# Reading a minibinder's interface with a DUF370 protein

An arginine stands on a helix at one side of this site, near a spread of leucines and isoleucines. It belongs to the target, a DUF370 domain-containing protein from Caldicellulosiruptor. All structures and binding outcomes here are computed, and none has been measured.

Target sequence: MFAHIGEDYVINSAELLVILSWDSFVRSEDNLKILENLKAQDRIVVINDDIKKSIIILEVDGRMYGIISPVSPGTIAKRLLNFNLYFENYLDQE

Starting 92-residue minibinder: SVEIIALFLANISPGWVDGVASLYPDITPEELRETVEAVQSGRMSPEEAAEKLEDKLPGIDDKVFFIFYKNPDKYFELRKGDNGYPVLVPLN

This is the structural model for those sequences.
Amino acid sequence: MFAHIGEDYVINSAELLVILSWDSFVRSEDNLKILENLKAQDRIVVINDDIKKSIIILEVDGRMYGIISPVSPGTIAKRLLNFNLYFENYLDQE
Amino acid sequence: SVEIIALFLANISPGWVDGVASLYPDITPEELRETVEAVQSGRMSPEEAAEKLEDKLPGIDDKVFFIFYKNPDKYFELRKGDNGYPVLVPLN
């Protein structure tokens, strides 16, 4: 299953470990240490510097990657559940 | 919403049940575990279970949301932080 997570980025649920609300994630320094670790390894993508609603942690071939997305966790979940409907809406953008 | 809770119950890693239950005062770990086991074994539909638990898991998509093809409890333990919000604790 696939979901758009902002701009041209798409995630595959087969790689998904966890999605957290950004506002929840940043409330703990322990969580931010995970982010710092991934950033030090060039494994963090920030889709939109101005709008951060979720952090998505993926696992690919034993390596963790993080994506900070302007799309909320609930919206991402709905897109994964209803892939064709939400995918159509985002492709109509100019 | 019932759809989000249904997706969550069908896909939560059983190793995270205690952590998730700790975030919500109106559900016990035993109640959540029993419901997750019923859903994931096919004894109860995800939608039926979500309707049962709807009032006990408020704002799950605002705090924590999980869709699991990978098993996150290999890499993280989920705990309740001192502020009541979720903390990912690396296992290594």
């Amino acid at each position: 299953m696939f979901a758009h997570i902002g701009e041209d980025y798409v995630i595959n649920s087969a790689e998904l470990l966890v999605i957290l609300s950004w506002d929840s994630f940043v409330r703990s320094e322990d969580n931010l240490k995970i982010l710092e670790n991934l950033k030090a390894q060039d494994r963090i993508v920030v889709i939109n510097d101005d709008i951060k609603k979720s952090i998505i942690i993926l696992e690919v071939d034993g390596r963790m990657y993080g994506i900070i997305s302007p799309v909320s966790p609930g919206t991402i979940a709905k897109r994964l559940l209803n892939f064709n409907l939400y995918f159509e809406n985002y492709l109509d953008q100019e | 919403s019932v759809e989000i809770i249904a997706l969550f119950l069908a896909n939560i890693s059983p190793g995270w049940v205690d952590g998730v239950a700790s975030l919500y005062p109106d559900i016990t770990p035993e109640e959540l575990r029993e419901t997750v086991e019923a859903v994931q074994s096919g004894r109860m539909s995800p939608e039926e279970a979500a309707e049962k638990l709807e009032d006990k898991l408020p704002g799950i998509d605002d705090k924590v949301f999980f869709i699991f093809y990978k098993n996150p409890d290999k890499y993280f333990e989920l705990r309740k932080g001192d502020n009541g919000y979720p903390v990912l604790v690396p296992l290594n």

Each candidate edits the working design, the best binder so far, and is compared with it.

## The binder's loops and first strand

Q: Binder loop residue Asn83 hydrogen-bonds to the backbone of target Arg27. Would Asn83→Gln help or hurt the predicted interaction?

A: Neither, really. The longer glutamine keeps no steady target contact, so that hydrogen bond appears dispensable. The starting binder remains the working design.

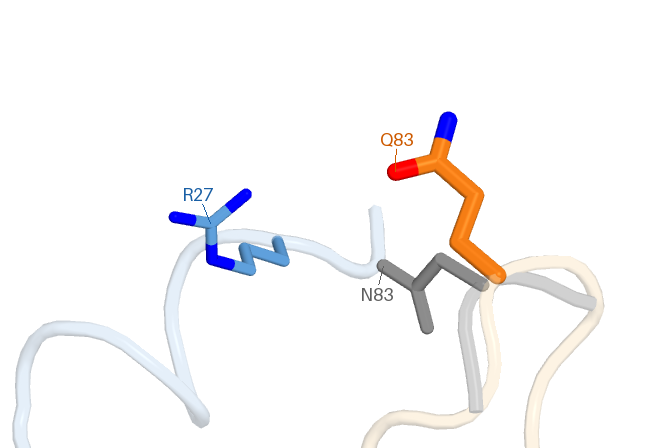
Asn83→Gln beside target Arg27, with the old side chain gray, the new one orange and target residues blue. Only one of the repeated predictions is pictured each time, with dashes for its possible hydrogen bonds; the description keeps to bonds found in a majority of the models.

Q: Loop residue Asn71 only brushes target Leu17. Pick the word for the Asn71→Val variant's predicted binding: stronger or weaker?

A: Neither; about equal. Valine makes no lasting contact, so its hydrophobic surface probably finds nothing to cover. The edit is not kept.

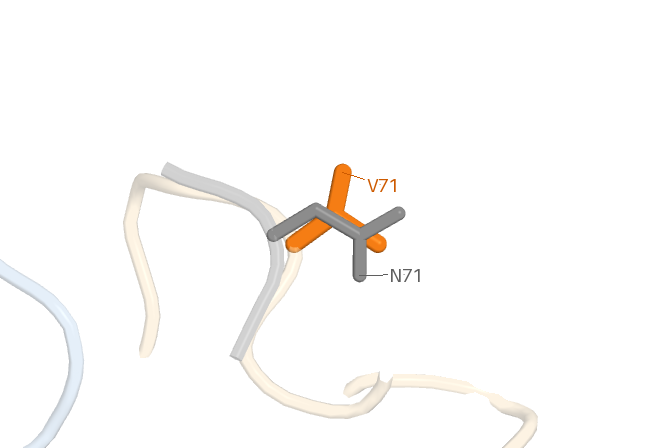
Asn71→Val, with no target residue near enough to draw.

Q: Loop residue Phe66 rests on target Val18 and Leu20, and first-strand Phe76 on target Ile34, Ile57 and Met64. Consider Phe66→Gln + Phe76→Asn. Does it raise, lower or preserve predicted binding?

A: Lowers it sharply, and no reliable bound arrangement emerges. Polar amides are likely poor substitutes for rings covering hydrophobic surface, though either edit could be responsible. Both are discarded.

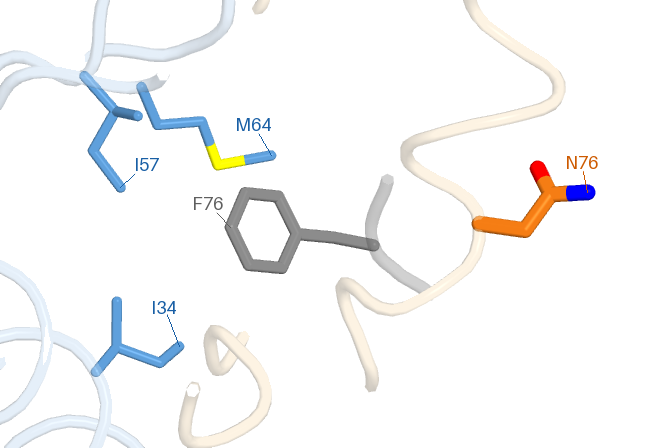
Phe76→Asn laid onto the earlier design's pose, with target Ile34, Ile57 and Met64.

## Along the binder's long loop

Q: The backbone of loop residue Asp62 hydrogen-bonds to target Ser21 and Ser24. Is Asp62→Leu worth synthesizing for tighter binding?

A: Probably not; predicted binding looks unchanged. Leucine retains the bond to Ser21, plausibly because a backbone bond needs no particular side chain. Asp62 stays.

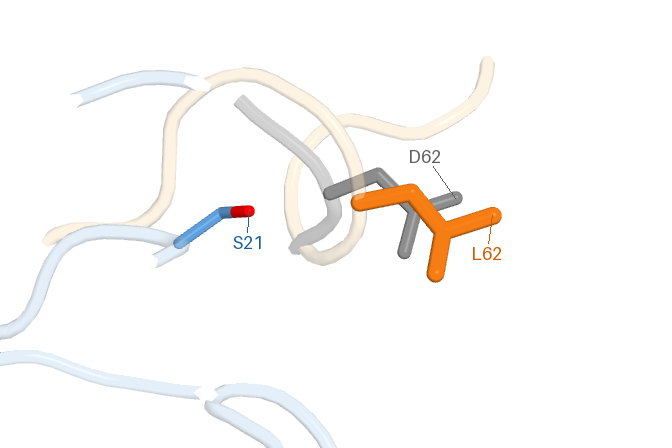
Asp62→Leu beside target Ser21.

Q: In the loop, Phe65 lies against target Ala77, and Phe66 against target Val18 and Leu20. Is Phe65→Glu + Phe66→Glu predicted to strengthen or weaken binding?

A: Predicted to weaken it greatly, leaving the complex without a dependable structure. Burying adjacent negative charges against nonpolar residues is probably costly. Both this candidate and the earlier Phe66→Gln pair remove Phe66, but neither isolates it. The phenylalanines stay.

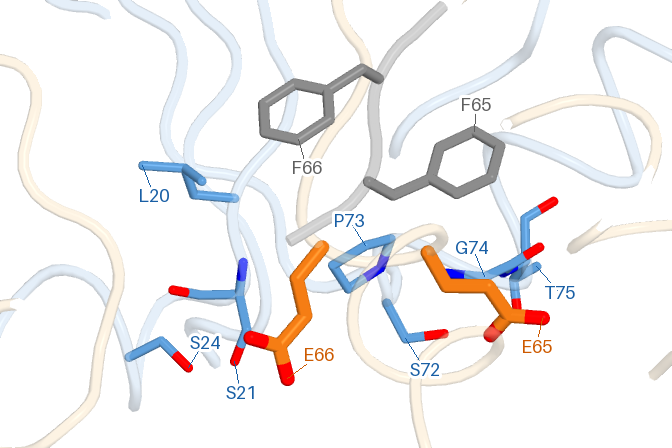
Phe65→Glu + Phe66→Glu laid onto the earlier design's pose, near target Leu20, Ser21, Ser24, Pro73 and Gly74.

Q: First-helix Leu7 and loop residue Phe65 both touch target Ala77. Say we engineer Leu7→Ser + Phe65→Ile. Gain, loss or no real change in predicted binding?

A: No real change. Ser7 meets target Leu81, and Ile65 settles against target Pro73. Position 65 apparently can do without a ring, at least with a hydrophobic replacement. Neither edit is kept.

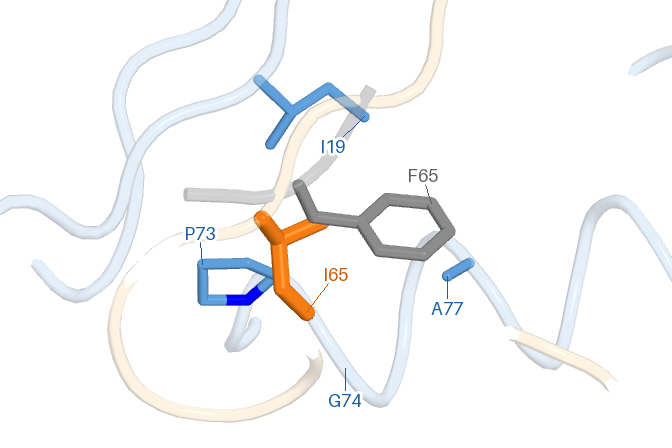
Phe65→Ile among target Ile19, Pro73, Gly74 and Ala77.

Q: Loop residue Lys70 lies along target Ala14 through Leu17, shares a backbone hydrogen bond with target Leu16 and forms a salt bridge with target Glu59. Would Lys70→Tyr help or hurt the modelled interaction?

A: Neither, really. Tyrosine only grazes target Ala14, Leu16, Leu17 and Glu59. The salt bridge may be worth little, as is common where water competes for the charges. Lys70 stays.

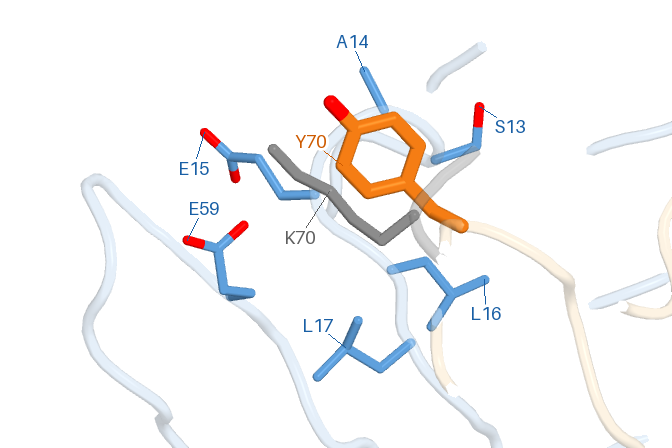
Lys70→Tyr beside target Ser13 through Leu17 and Glu59.

## The long loop and the second strand

Q: Loop residue Ile67 nestles against target Leu16, Ala77 and Leu80, and second-strand Tyr85 against target Ser24 and Arg27. Is predicted binding stronger or weaker with Ile67→Met + Tyr85→Glu?

A: Stronger, and this becomes the working design. Met67 only skims target Leu16, Leu17 and Val18, while binder Phe68 picks up target Leu16 and Leu80. Glu85 touches target Ser24, Arg27 and Ser28. A negative charge near the arginine may help, but this candidate alone cannot separate the edits.

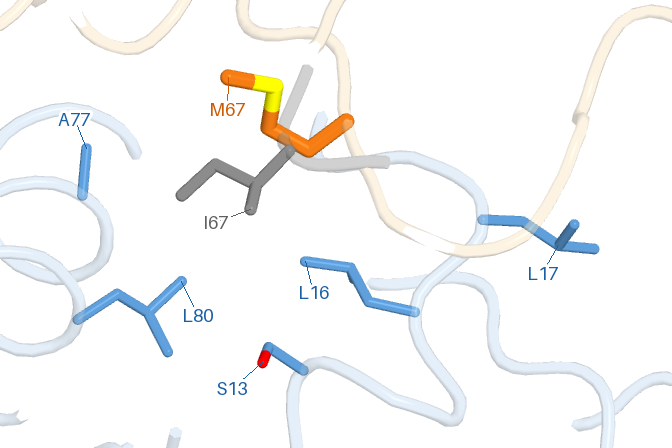
Ile67→Met among target Ser13, Leu16, Leu17, Ala77 and Leu80.

Q: Binder Met67 sits lightly on target Leu16, Leu17 and Val18. Consider the reversal Met67→Ile. Does it raise, lower or preserve predicted binding?

A: Preserves it. Isoleucine just reaches target Leu17 and Val18. Since either side chain serves, Tyr85→Glu probably accounts for the previous gain. The working design keeps Met67.

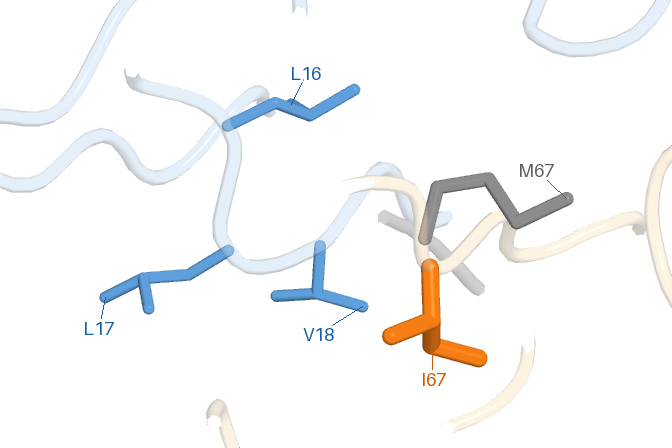
Met67→Ile beside target Leu16, Leu17 and Val18.

Q: Loop residue Lys63 grazes target Ser21 and Ser24, while strand residue Glu85 lies on target Ser24, Arg27 and Ser28. Is Lys63→Leu + Glu85→Asp worth synthesizing for tighter binding?

A: No, it is predicted to bind worse. Leu63 only brushes target Leu20, Ser21 and Ser24. Asp85 forms a salt bridge with Arg27 but loses the serines, and binder Leu88 leaves target Ile34. The shorter acid may fit less well, although the leucine could equally be the cause. Both edits are dropped.

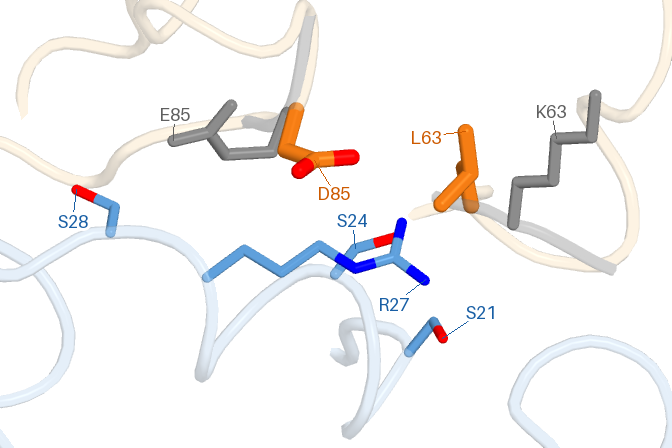
Glu85→Asp + Lys63→Leu with target Ser21, Ser24, Arg27 and Ser28.

Q: Loop residue Tyr75 covers target Leu17, Glu59 and Met64. Second-strand Leu88 rests on target Leu20 and Ile34, its backbone hydrogen-bonded to target Asn31. Is Tyr75→Arg + Leu88→Ser predicted to strengthen or weaken binding?

A: Predicted to weaken it severely, with no trustworthy placement on the target. Arginine could in principle pair with Glu59, but both edits give up hydrophobic packing, which probably matters more. Neither is kept.

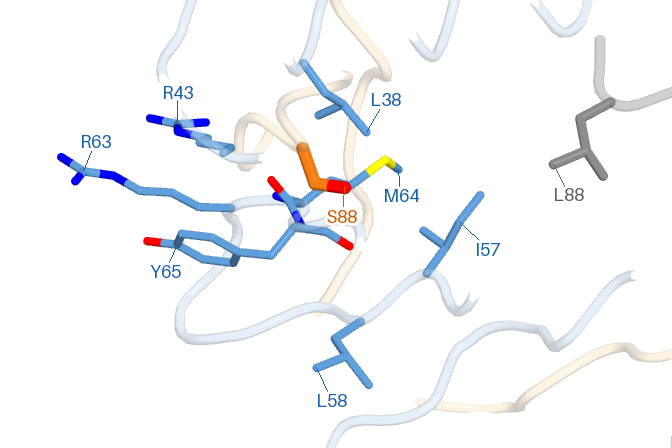
Leu88→Ser laid onto the earlier design's pose, near target Leu38, Arg43, Ile57 and Met64.

Q: Loop residue Lys63 makes only glancing contact with target Ser21 and Ser24. Say we engineer Lys63→Asn. Gain, loss or no real change in predicted binding?

A: A large gain, and the edit joins the working design. Asn63 presses on target Leu20 and hydrogen-bonds to the backbone of target Ser21. Binder Val64 now packs against target Ile19 and Pro73, taking over from binder Phe65 a backbone hydrogen bond with Ile19. The short amide seems to seat the loop along the target's strand, using a bond that leucine's side chain could not make.

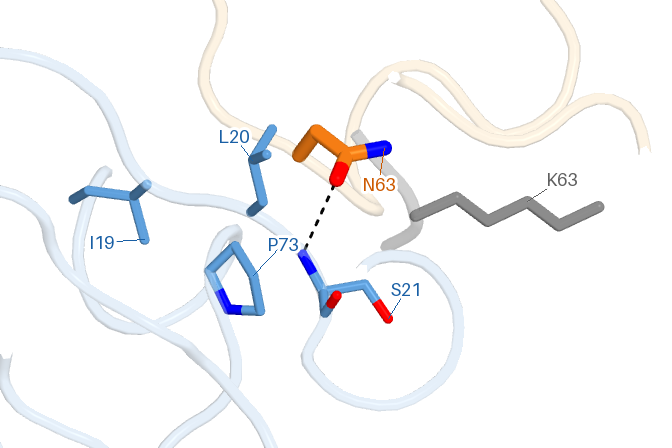
Lys63→Asn with the old binder laid onto the new pose, beside target Ile19, Leu20, Ser21 and Pro73.

Q: In the binder's loops, Asp62 now skims target Ser21 and Pro73, and Asn83 leans on target Arg27. Would Asp62→Thr + Asn83→Trp help or hurt the predicted interaction?

A: Hurt. Thr62 only grazes Pro73, Trp83 still lies on Arg27, and binder Phe76 loses target Ile57. The bulky ring finds no new partner, but the loss cannot be assigned to either edit. Both are set aside.

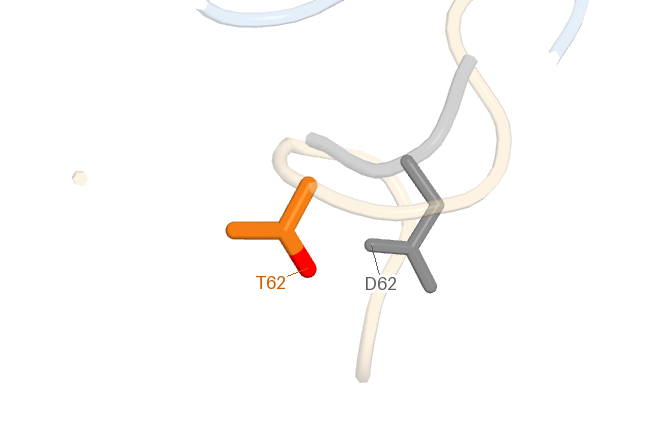
Asp62→Thr, with no target residue close enough to show.

Q: Loop residue Phe68 has target Met1 among its contacts, and binder Asn83 touches target Arg27. Pick the word for predicted binding with Phe68→Tyr + Asn83→Trp: stronger or weaker?

A: Weaker. Both new residues keep those partners, so the contacts explain little. Trp83 appears in both weakened candidates and is a suspect, though it is never tested alone. The working design is unchanged.

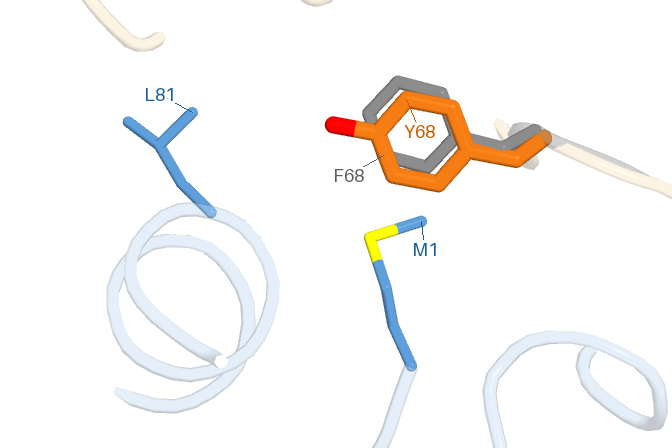
Phe68→Tyr beside target Met1 and Leu81.

Q: Second-strand Leu88 packs against target Leu20, and its backbone bonds to target Asn31. Consider Leu88→Asn. Does it raise, lower or preserve predicted binding?

A: Lowers it drastically, and no convincing complex forms in the model. Asparagine is close to leucine in size but polar, so this position probably needs hydrophobic packing. That also fits the earlier result with Ser88. Leu88 stays.

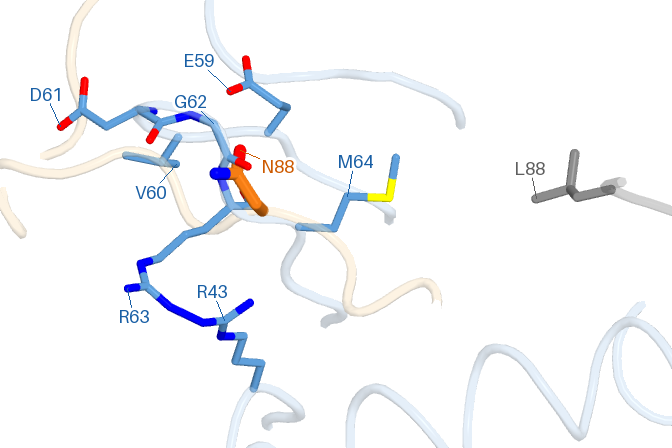
Leu88→Asn laid onto the earlier design's pose, near target Arg43 and Glu59 through Met64.

## Around the target's Pro73 to Leu81 stretch

Q: Glu3, in the binder's first helix, has no steady target contact. Is Glu3→Phe worth synthesizing for tighter binding?

A: Yes, likely worth it: predicted binding improves, and the edit enters the working design. Phe3 just reaches target Leu81, while binder Phe68 loses target Met1 and binder Tyr69 loses target Ser13. A ring may suit that leucine better than a charge does, but so light a touch hardly explains the gain.

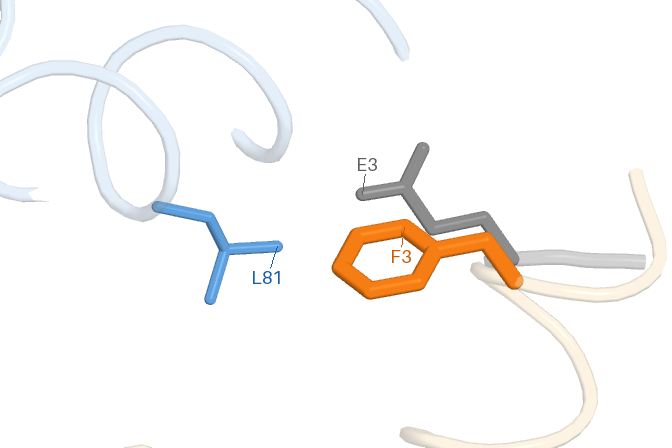
Glu3→Phe beside target Leu81.

Q: Loop residue Asp61 brushes target Pro73 and Gly74. Is Asp61→Val predicted to strengthen or weaken binding?

A: Predicted to weaken it greatly. Valine packs on Gly74, but binder Phe65, Phe68 and Phe76 lose target Leu20, Leu16 and Ile57, respectively. Aspartate often supports turns, and branched valine may shift the loop enough to disturb distant packing. Asp61 stays.

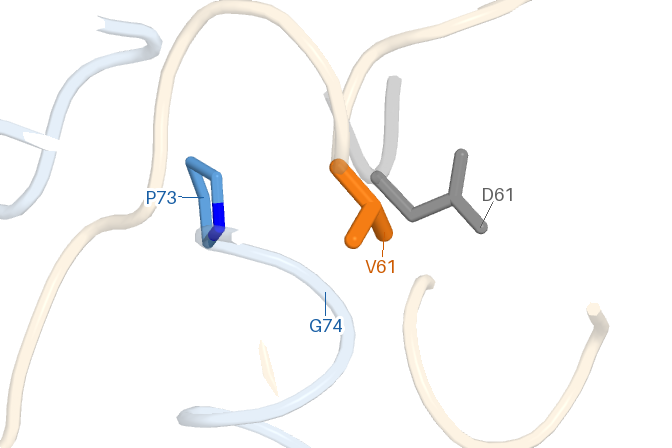
Asp61→Val beside target Pro73 and Gly74.

Q: Binder loop residue Val64 fits against target Ile19 and Pro73 and shares a backbone hydrogen bond with Ile19. Say we engineer Val64→Met. Gain, loss or no real change in predicted binding?

A: A large loss. The new methionine reaches target Ala77 instead, giving up valine's packing and the bond to Ile19. The longer side chain probably cannot fit while the backbones stay paired. Val64 stays.

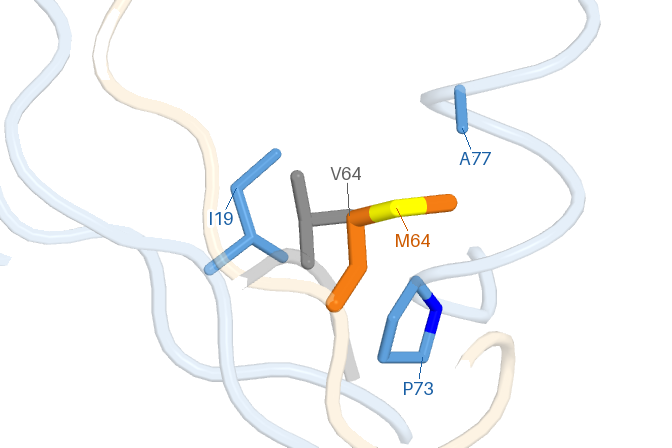
Val64→Met among target Ile19, Pro73 and Ala77.

## What the target asks of a binder

The best design carries Glu3→Phe + Lys63→Asn + Ile67→Met + Tyr85→Glu. It is predicted to bind far better than the starting binder, with a confidently modelled interface.

Final sequence: SVFIIALFLANISPGWVDGVASLYPDITPEELRETVEAVQSGRMSPEEAAEKLEDKLPGIDDNVFFMFYKNPDKYFELRKGDNGEPVLVPLN

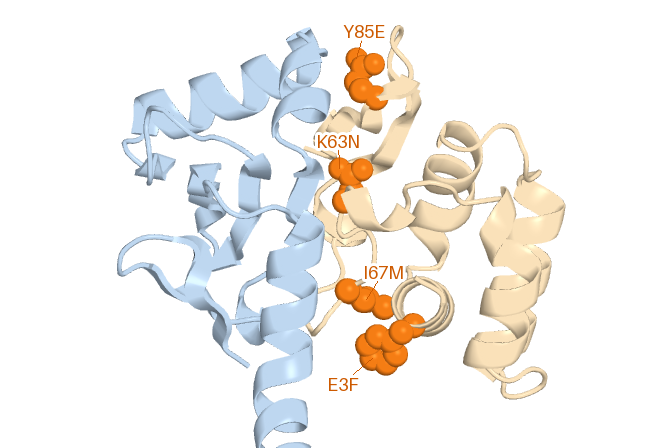
The final complex, with the target pale blue, the binder pale orange and side chains that differ from the start as orange spheres.

The predictions favor a binder loop seated along the target's Ile19 to Ser21, with a short amide at position 63, compact valine at 64 and aspartate retained at 61. They also favor hydrophobic cover, most clearly binder Leu88 on target Leu20. In the final model, binder Phe68 covers target Leu16, Ala77, Leu80 and Leu81, while binder Tyr75 and Phe76 together cover target Leu17, Ile34, Ile57 and Met64, though none of these is tested alone.

At the edges, the predictions favor binder Glu85 near target Arg27 and Phe3 near target Leu81. Binder positions 67, 70 and 71 tolerate the substitutions tried, and a salt bridge is no guarantee of a computed gain. They argue against polar replacements for Leu88 or the paired aromatic residues tested, methionine at 64, valine at 61 and, less certainly, tryptophan at 83.